The target was a DUF1176 domain-containing protein from Acetobacter cerevisiae, possibly represented here by a single domain. Its binding site consisted mainly of β-strands, with neighbouring loops. All structures and binding outcomes described here were computed, and none came from an assay.

Target sequence: MGSLPENRGRIWIIPCTVRLSETTQVVIRAMPSSSVELLTFRQWDHGVWKTSPYLFNVTYDDQSGVLTSLHRDDSLGDCGTWTVWQASGADFIMQRLDAKTECDGREGPYRTLYLYPGALPS

Starting 89-residue minibinder: MKTFKESLEKGEKIIDSDASKEEKFSALNEVLDSSTDFLKQKIDKKSFPELLSKLYALIAKFAKKFNLKSLYNVFKNFKGGSDFSFIFQ

Folding the sequences together gives this model.
């Protein structure tokens, strides 16, 4: 459970699958006695931008309002996508997306593919 | 609520009752509040798959009752607890 800034509700990060190297989660936002909503997020997957509720290895810091997802494309973690969102009111605004697209068996640097306030592809 | 299991049982009774929509939303919020330590893996691991499955079922029932389609579609398929390959630390 986490709090959104400015008393804009609370979030719950609920696991869907749990493995040694990766946990898949969804995020529910609730306002007291009035609404419950499943959140969706713009995400990048192998060159394709899409909208999905499924996040991976999620962290949330309720002091800063920063939410992160680390999707590993394989168990080695040598490729994948790391995405950072900032809570702004009741929404999460993407701040950064880093990815490593080649699964070459090496821990290489992830490259930044998006940085706020740049435009997201539609 | 004293335990997450007791909160789930209460939530199920309230969602099936004549309670107002506001009371039912409040009951779901209370279930979610009581789940905080459970979801952070602070409770008995042998109960984890069963209680997680009950949480999914309650969320799905709530979503169906109030026509919350995206929420229902996600949680309808999460049976949880039938596959003990889930690992929590």
């Amino acid at each position: 459970m986490g709090s959104l800034p400015e008393n804009r509700g609370r979030i719950w990060i609920i696991p869907c699958t749990v493995r040694l190297s990766e946990t898949t989660q969804v995020v529910i936002r609730a306002m007291p006695s009035s609404s419950v909503e499943l959140l969706t997020f713009r995400q990048w997957d192998h060159g394709v931008w899409k909208t999905s509720p499924y996040l991976f290895n999620v962290t949330y810091d309720d002091q800063s309002g920063v939410l992160t997802s680390l999707h590993r494309d394989d168990s080695l973690g040598d490729c994948g996508t790391w995405t950072v969102w900032q809570a702004s009111g009741a929404d999460f605004i993407m701040q950064r997306l880093d990815a490593k697209t080649e699964c070459d068996g090496r821990e290489g640097p992830y490259r930044t593919l998006y940085l706020y306030p740049g435009a997201l592809p539609s | 609520m004293k335990t997450f299991k007791e909160s789930l049982e209460k939530g199920e009774k309230i969602i099936d009752s004549d309670a107002s929509k506001e009371e039912k939303f409040s009951a779901l919020n209370e279930v979610l509040d009581s789940s905080t330590d459970f979801l952070k893996q602070k409770i008995d691991k042998k109960s984890f798959p069963e209680l997680l499955s009950k949480l999914y079922a309650l969320i799905a029932k709530f979503a169906k009752k109030f026509n919350l389609k995206s929420l229902y579609n996600v949680f309808k398929n999460f049976k949880g607890g039938s596959d003990f390959s889930f690992i929590f630390q």

The binder initially met the site through helices 2, 3 and 4 and a C-terminal loop. Each trial made substitutions in the running best, which at first was this starting design.

## Trial 1: Leu39 and Phe86

The pair p.Leu39Ala/p.Phe86Asn left the predicted hold on the target looser. Leu39 in helix 2 had rested on target Pro15, while Phe86 in the loop only grazed target Val18. The variant could not be placed reliably. Both substitutions removed hydrophobic surface, so either could have been responsible.

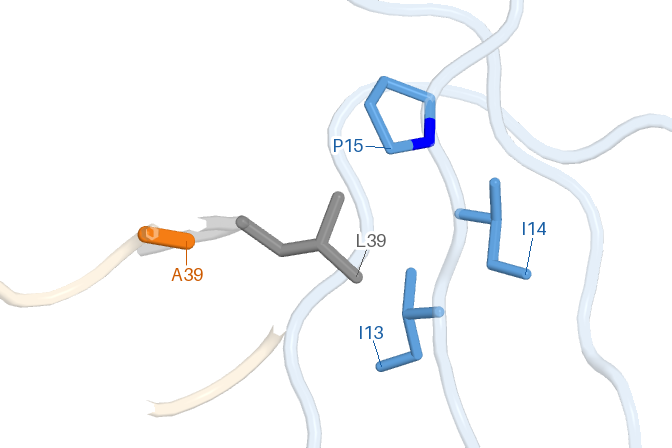
Close-up of p.Leu39Ala, overlaid on the earlier pose near target Ile14 and Pro15, with the old side chain gray, the new one orange and target residues blue. In every panel, a dashed line is a polar contact in that particular model; the discussion ignores those that don't recur across predictions.

## Trial 2: Ile59

The model indicated impaired binding for p.Ile59Val. Ile59 in helix 3 had lain against target Ile28, and the variant's position was uncertain. Valine is one carbon shorter, so it may have left this hydrophobic contact underfilled.

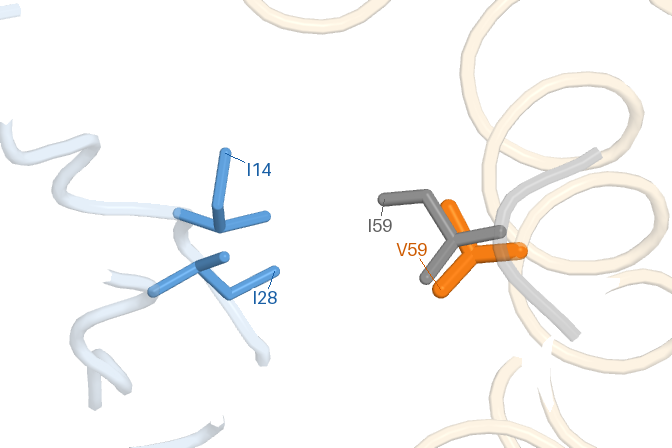
Close-up of p.Ile59Val with target Ile14 and Ile28.

## Trial 3: Ile59 and Phe86

With p.Ile59Tyr/p.Phe86Tyr, affinity was expected to fall sharply. No dependable binding arrangement emerged. Tyrosine may have been too bulky beside target Ile28, although the hydroxyl added at binder position 86, near target Val18, could also have contributed.

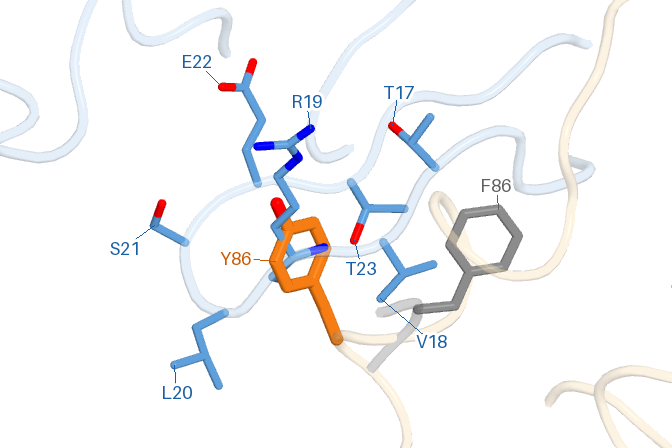
Close-up of p.Phe86Tyr, overlaid on the earlier pose, with target Val18, Arg19 and Leu20.

## Trial 4: Leu52

The substitution p.Leu52Met tightened the modelled hold. Leu52 in helix 3 had scarcely reached target Pro15, whereas methionine settled against it, plausibly because its chain is longer and more flexible. Binder Asp33 also gained a hydrogen bond to target Trp12, and Phe86 reached target Leu20, although packing on target Ser33 and Val36 was lost. This became the running best.

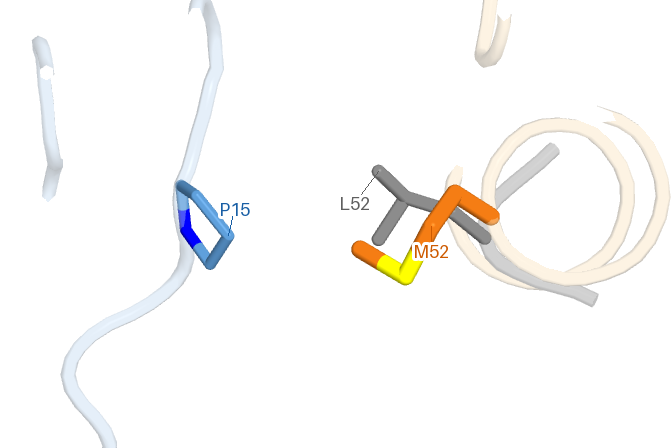
Close-up of p.Leu52Met with target Pro15.

## Trial 5: Leu55 and Phe84

For p.Leu55Ile/p.Phe84Tyr, the model gave severely impaired binding. Leu55 in helix 3 had brushed target Ile14, and Phe84 in the loop had covered target Val18. The variant had no trustworthy placement. Either β-branching within the helix or a hydroxyl at a nonpolar contact might have been the cause.

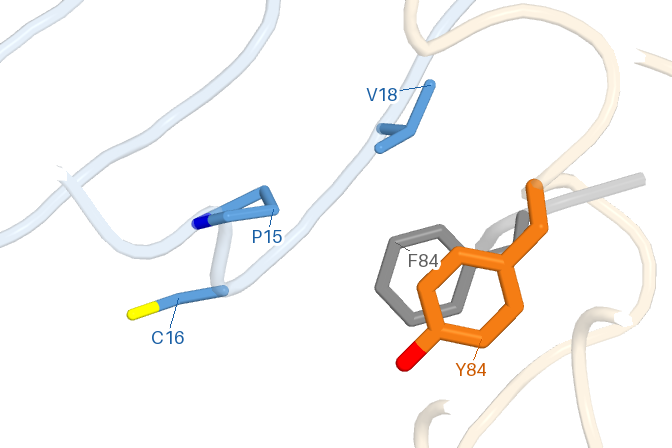
Close-up of p.Phe84Tyr with target Pro15, Cys16 and Val18.

## Trial 6: Tyr56

After p.Tyr56Val, predicted affinity decreased greatly. Tyr56 in helix 3 had hydrogen-bonded to the backbone of target Pro15. Valine has neither the reach nor the hydroxyl for that bond, which may explain why no convincing complex was found.

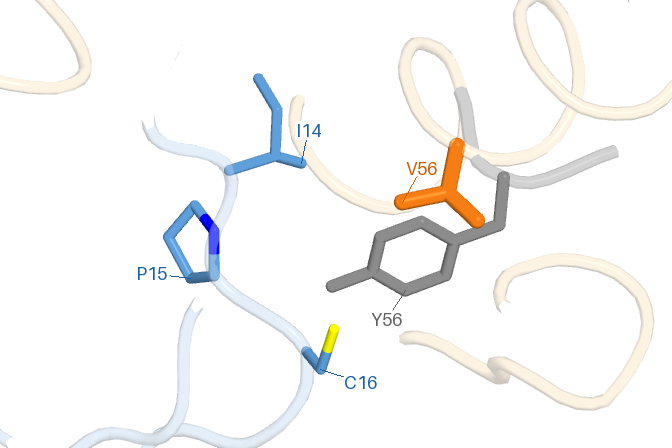
Close-up of p.Tyr56Val with target Ile14, Pro15 and Cys16.

## Trial 7: Val74

The substitution p.Val74Leu loosened the computed hold. Val74 in helix 4 had contacted target Leu38 and Tyr54; leucine kept these and added target Val26. Elsewhere, the hydrogen bond to target Trp12 passed from binder Asp33 to Asn29, and Thr36 left target Met1. The extra bulk may have shifted the binder, offsetting the local gain.

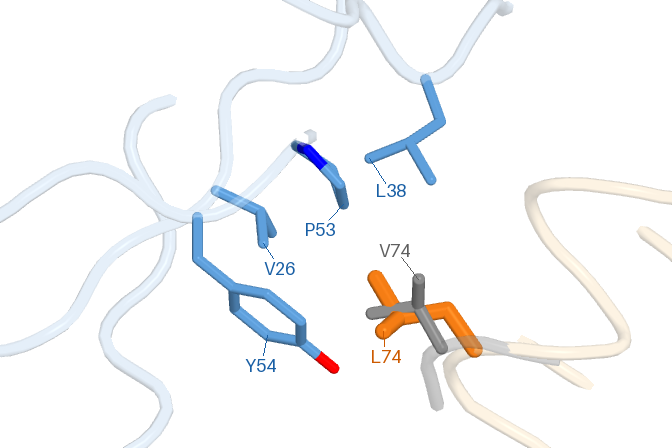
Close-up of p.Val74Leu with target Val26, Leu38 and Tyr54.

## Trial 8: Asn29, Leu55 and Phe78

The model returned greatly improved binding for p.Asn29Tyr/p.Leu55Met/p.Phe78Glu. Asn29 in helix 2 had lain against target Trp12. Tyrosine also reached target Arg10, Ala30 and Val36, and hydrogen-bonded to the backbone of target Ser35. Met55 still only skimmed target Ile14, while Glu78 gave up the loop's phenylalanine contact with target Cys16. Binder Leu28 and Leu32 gained packing on target Val36 and Ile14, respectively.

Tyrosine's broad ring and polar tip offered a plausible explanation, but no substitution was tested alone. All three entered the running best.

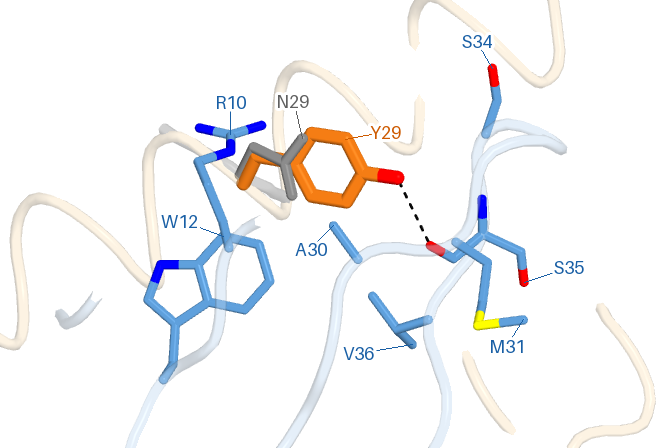
Close-up of p.Asn29Tyr with target Arg10, Trp12, Ala30, Ser35 and Val36.

## Trial 9: Thr36

With p.Thr36Leu, affinity was expected to stay about the same. Thr36 in helix 2 had touched target Met1 and hydrogen-bonded to its backbone. Leucine gave up the bond but extended the packing to target Trp12 and Ile14, apparently an even exchange. The running best was unchanged.

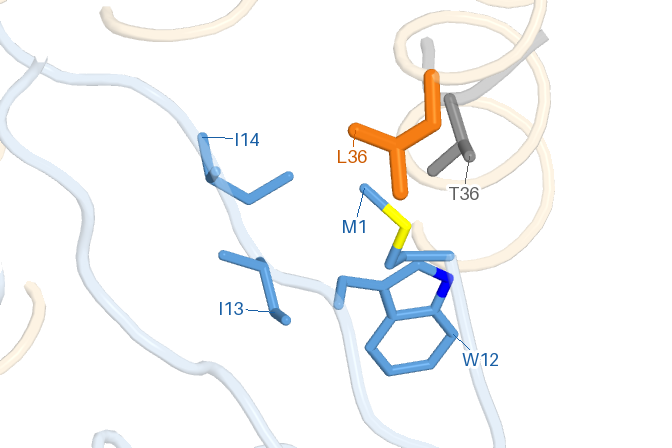
Close-up of p.Thr36Leu with target Met1, Trp12 and Ile14.

## Trial 10: Leu71

The substitution p.Leu71Asp left the predicted hold much looser. Leu71 in helix 4 had sat against target Ile28 and Leu38, and the variant could not be positioned with confidence. Burying a carboxylate against these nonpolar side chains would probably cost it water without providing a partner.

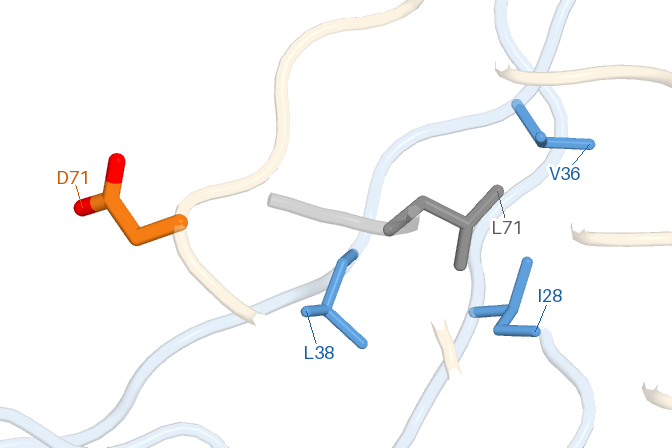
Close-up of p.Leu71Asp, overlaid on the earlier pose, with target Ile28, Val36 and Leu38.

## Trial 11: Asp83

Modelled binding was essentially unaltered by p.Asp83Asn. Asp83 in the loop had lightly touched target Val18 and Arg19. Asparagine rested on target Thr17 and formed a main-chain hydrogen bond with target Val18. Such a bond needs no particular side chain, and the substitution was not kept.

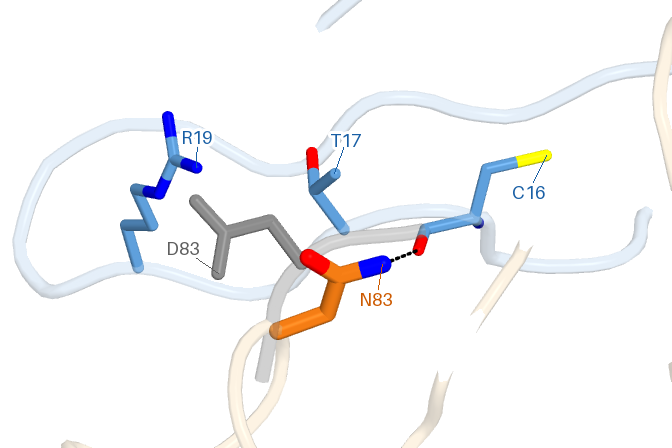
Close-up of p.Asp83Asn with target Cys16, Thr17 and Arg19.

## Trial 12: Thr36 and Phe48

With p.Thr36Leu/p.Phe48Leu, predicted affinity increased. Leu36 again traded a hydrogen bond for packing across target Met1, Trp12 and Ile14. Position 48 in helix 3 made no lasting target contact with either side chain. Binder Ser82 and Ile87 gained contacts with target Val18 and Pro15, while Leu28 left target Val36 and Phe75 left target Ile14.

Since p.Thr36Leu alone had been neutral, the gain appeared to require p.Phe48Leu, perhaps through repacking within the binder. Both were carried forward.

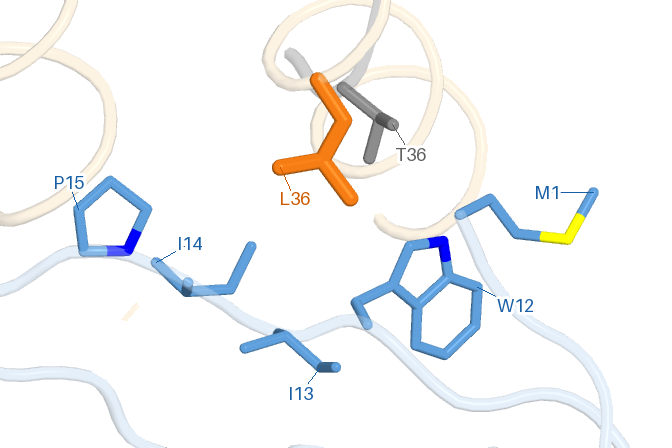
Close-up of p.Thr36Leu with target Met1, Trp12, Ile14 and Pro15.

## Trial 13: Leu32, Gly81 and Asp83

The combination p.Leu32Thr/p.Gly81Ile/p.Asp83Trp greatly loosened the modelled hold. Leu32 in helix 2 had covered target Trp12 and Ile14. In the loop, Gly81 had skirted target Val18 and Arg19, and the backbone of Asp83 had bonded to target Val18. With the variant's placement unresolved, lost hydrophobic packing and a crowded loop were both possible causes.

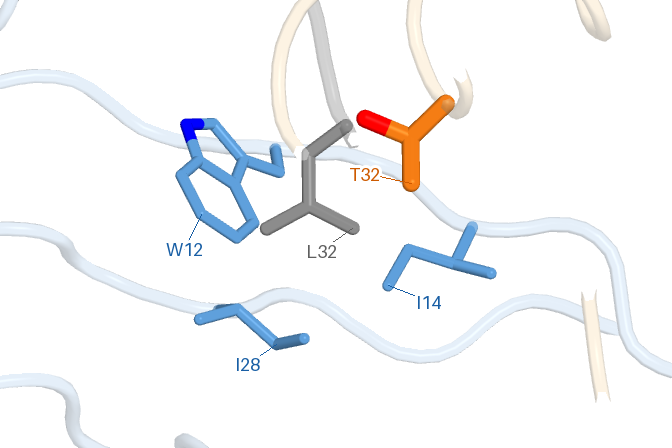
Close-up of p.Leu32Thr with target Trp12, Ile14 and Ile28.

## Trial 14: Phe86

The model reported little change in binding for p.Phe86Leu. Leucine lay against target Arg19 and Leu20 as phenylalanine had, suggesting that an aromatic ring was unnecessary. New contacts from binder Lys79 and Gly81 brought no evident benefit, and Phe86 was retained.

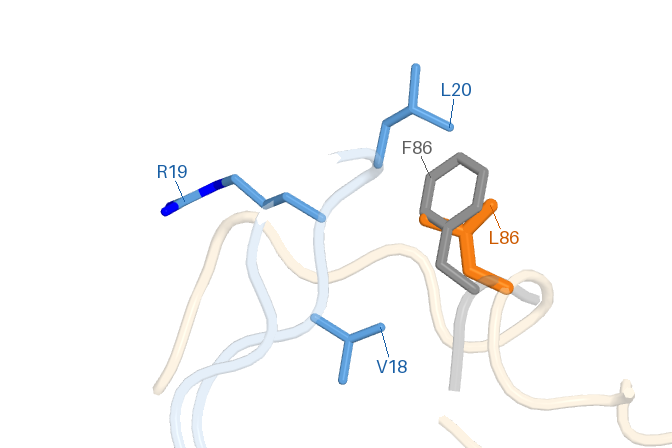
Close-up of p.Phe86Leu with target Val18, Arg19 and Leu20.

## Trial 15: Leu71

After p.Leu71Ile, expected affinity stayed roughly level. Isoleucine kept target Leu38 but exchanged target Ile28 for Val36 and Glu37. Among other shifts, binder Tyr29 lost its bond to target Ser35, while Phe75 regained target Ile14. Set beside the aspartate result, this suggested that nonpolar character mattered more than exact shape. Leu71 remained.

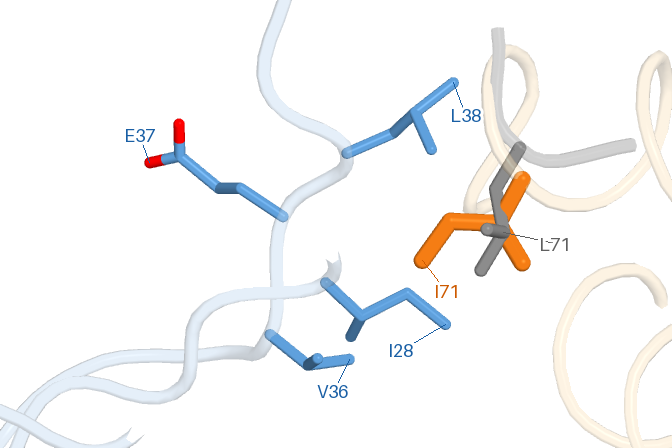
Close-up of p.Leu71Ile with target Ile28, Val36, Glu37 and Leu38.

## Trial 16: Asn73 and Asn77

The pair p.Asn73Asp/p.Asn77Gly left the predicted hold much as it was. Neither position, in helix 4 and the following loop, engaged the target persistently before or after, which probably explained the tolerance. Neither substitution was adopted.

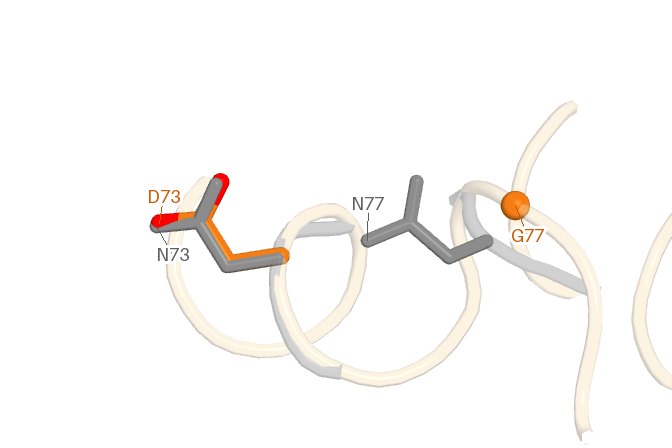
Close-up of p.Asn73Asp/p.Asn77Gly, with no target residue near enough to be drawn.

## Trial 17: Glu22, Leu32 and Leu36

Computed binding was about the same for p.Glu22Arg/p.Leu32Phe/p.Leu36Ala. In helix 2, Arg22 added a hydrogen bond to the existing contact with target Ser34. Phe32 kept target Trp12 and Ile14 and reached target Ile28, whereas Ala36 retained only target Met1. The larger residue at 32 may have compensated for the smaller one at 36. The running best stood.

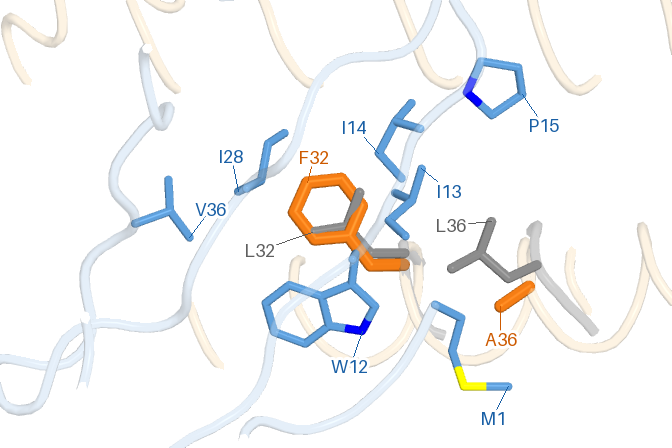
Close-up of p.Leu32Phe/p.Leu36Ala with target Met1, Trp12, Ile14 and Ile28.

## Trial 18: Phe25, Leu32 and Tyr56

With p.Phe25Leu/p.Leu32Ile/p.Tyr56Phe, affinity was predicted to drop steeply. Leu25 in helix 2 kept target Ser34 and Val36 but lost Ser35, and Ile32 preserved its predecessor's contacts. Phe56 rested on target Cys16, lacking the hydroxyl that had bonded to the backbone of target Pro15. Binder Tyr29, Asp33 and Leu36 also lost some packing. The result agreed with p.Tyr56Val in implicating the hydrogen bond, although the accompanying substitutions prevented a firm attribution.

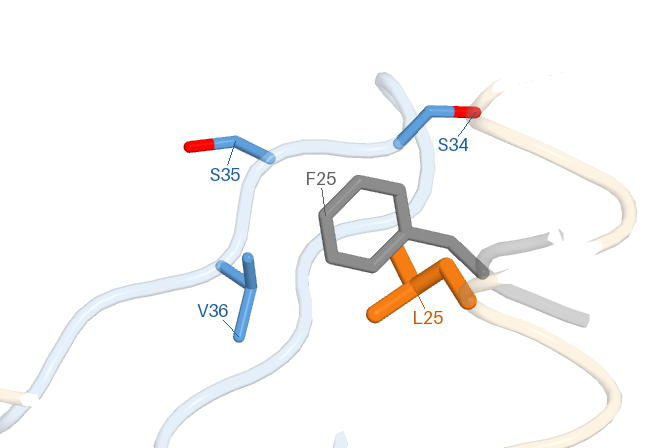
Close-up of p.Phe25Leu with target Ser34, Ser35 and Val36.

## Trial 19: Gly80 and Ser82

The pair p.Gly80His/p.Ser82Gly left the modelled hold about unchanged. Gly80 had been at the fringe of target Arg19, whereas histidine lay against target Cys16. Gly82 lost serine's hydrogen bond to target Val18 and most of its packing there, but binder Gly81 formed main-chain bonds with target Cys16 and Val18. The loop seemed to have found an equivalent arrangement, and the pair was not kept.

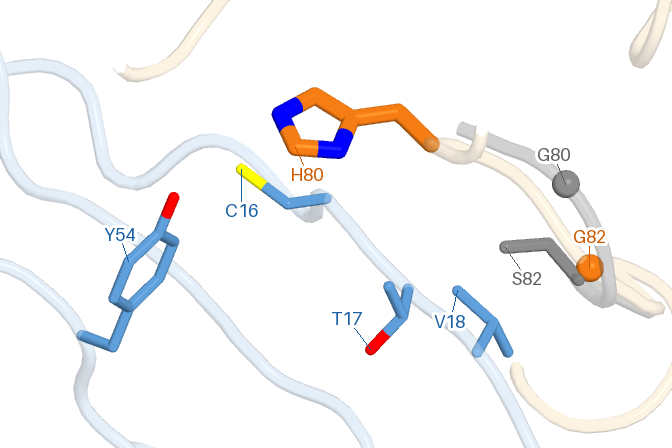
Close-up of p.Gly80His/p.Ser82Gly with target Cys16, Thr17, Val18 and Tyr54.

## The resulting design and its target

The overall best was the design from trial 12, carrying p.Asn29Tyr/p.Thr36Leu/p.Phe48Leu/p.Leu52Met/p.Leu55Met/p.Phe78Glu. It was predicted to bind far better than the starting design, with a confidently modelled interface.

Final sequence: MKTFKESLEKGEKIIDSDASKEEKFSALYEVLDSSLDFLKQKIDKKSLPELMSKMYALIAKFAKKFNLKSLYNVFKNEKGGSDFSFIFQ

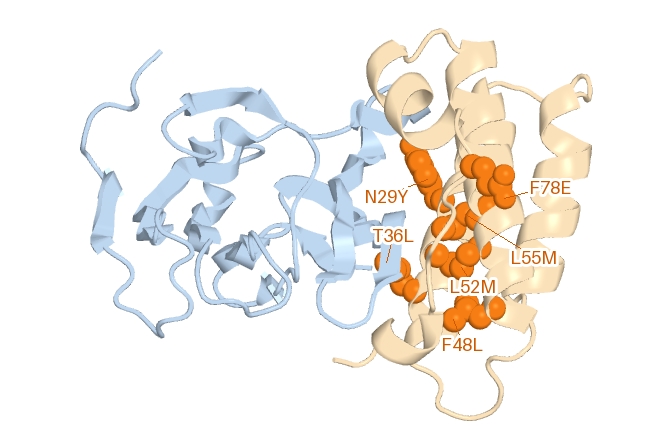
The whole final complex, with the target pale blue, the binder pale orange and side chains that differ from the start shown as orange spheres.

The predictions favored broad hydrophobic coverage of the target's strands, secured by well-placed polar bonds. In helix 2, binder Phe25 and Tyr29 covered target Ser34 to Val36, and Asp33 engaged target Arg10 and Trp12. Sizeable nonpolar residues at binder positions 32 and 36 covered target Trp12 and Ile14, with some room to trade bulk between them. Around target Pro15, the favored binder residues were Leu39, Met52 and the hydrogen-bonding Tyr56, with leucine at 48 away from the interface.

Target Val26, Ile28 and Leu38 were best met by leucine or isoleucine at binder position 71, valine at 74 and the untested Phe75. The binder loop followed target Val18 to Leu20 through backbone bonds and nonpolar residues at 84, 86 and 87. The predictions argued against placing a negative charge at 71, shortening Ile59, enlarging Val74 or replacing Tyr56, and additional contacts did not by themselves ensure better predicted binding.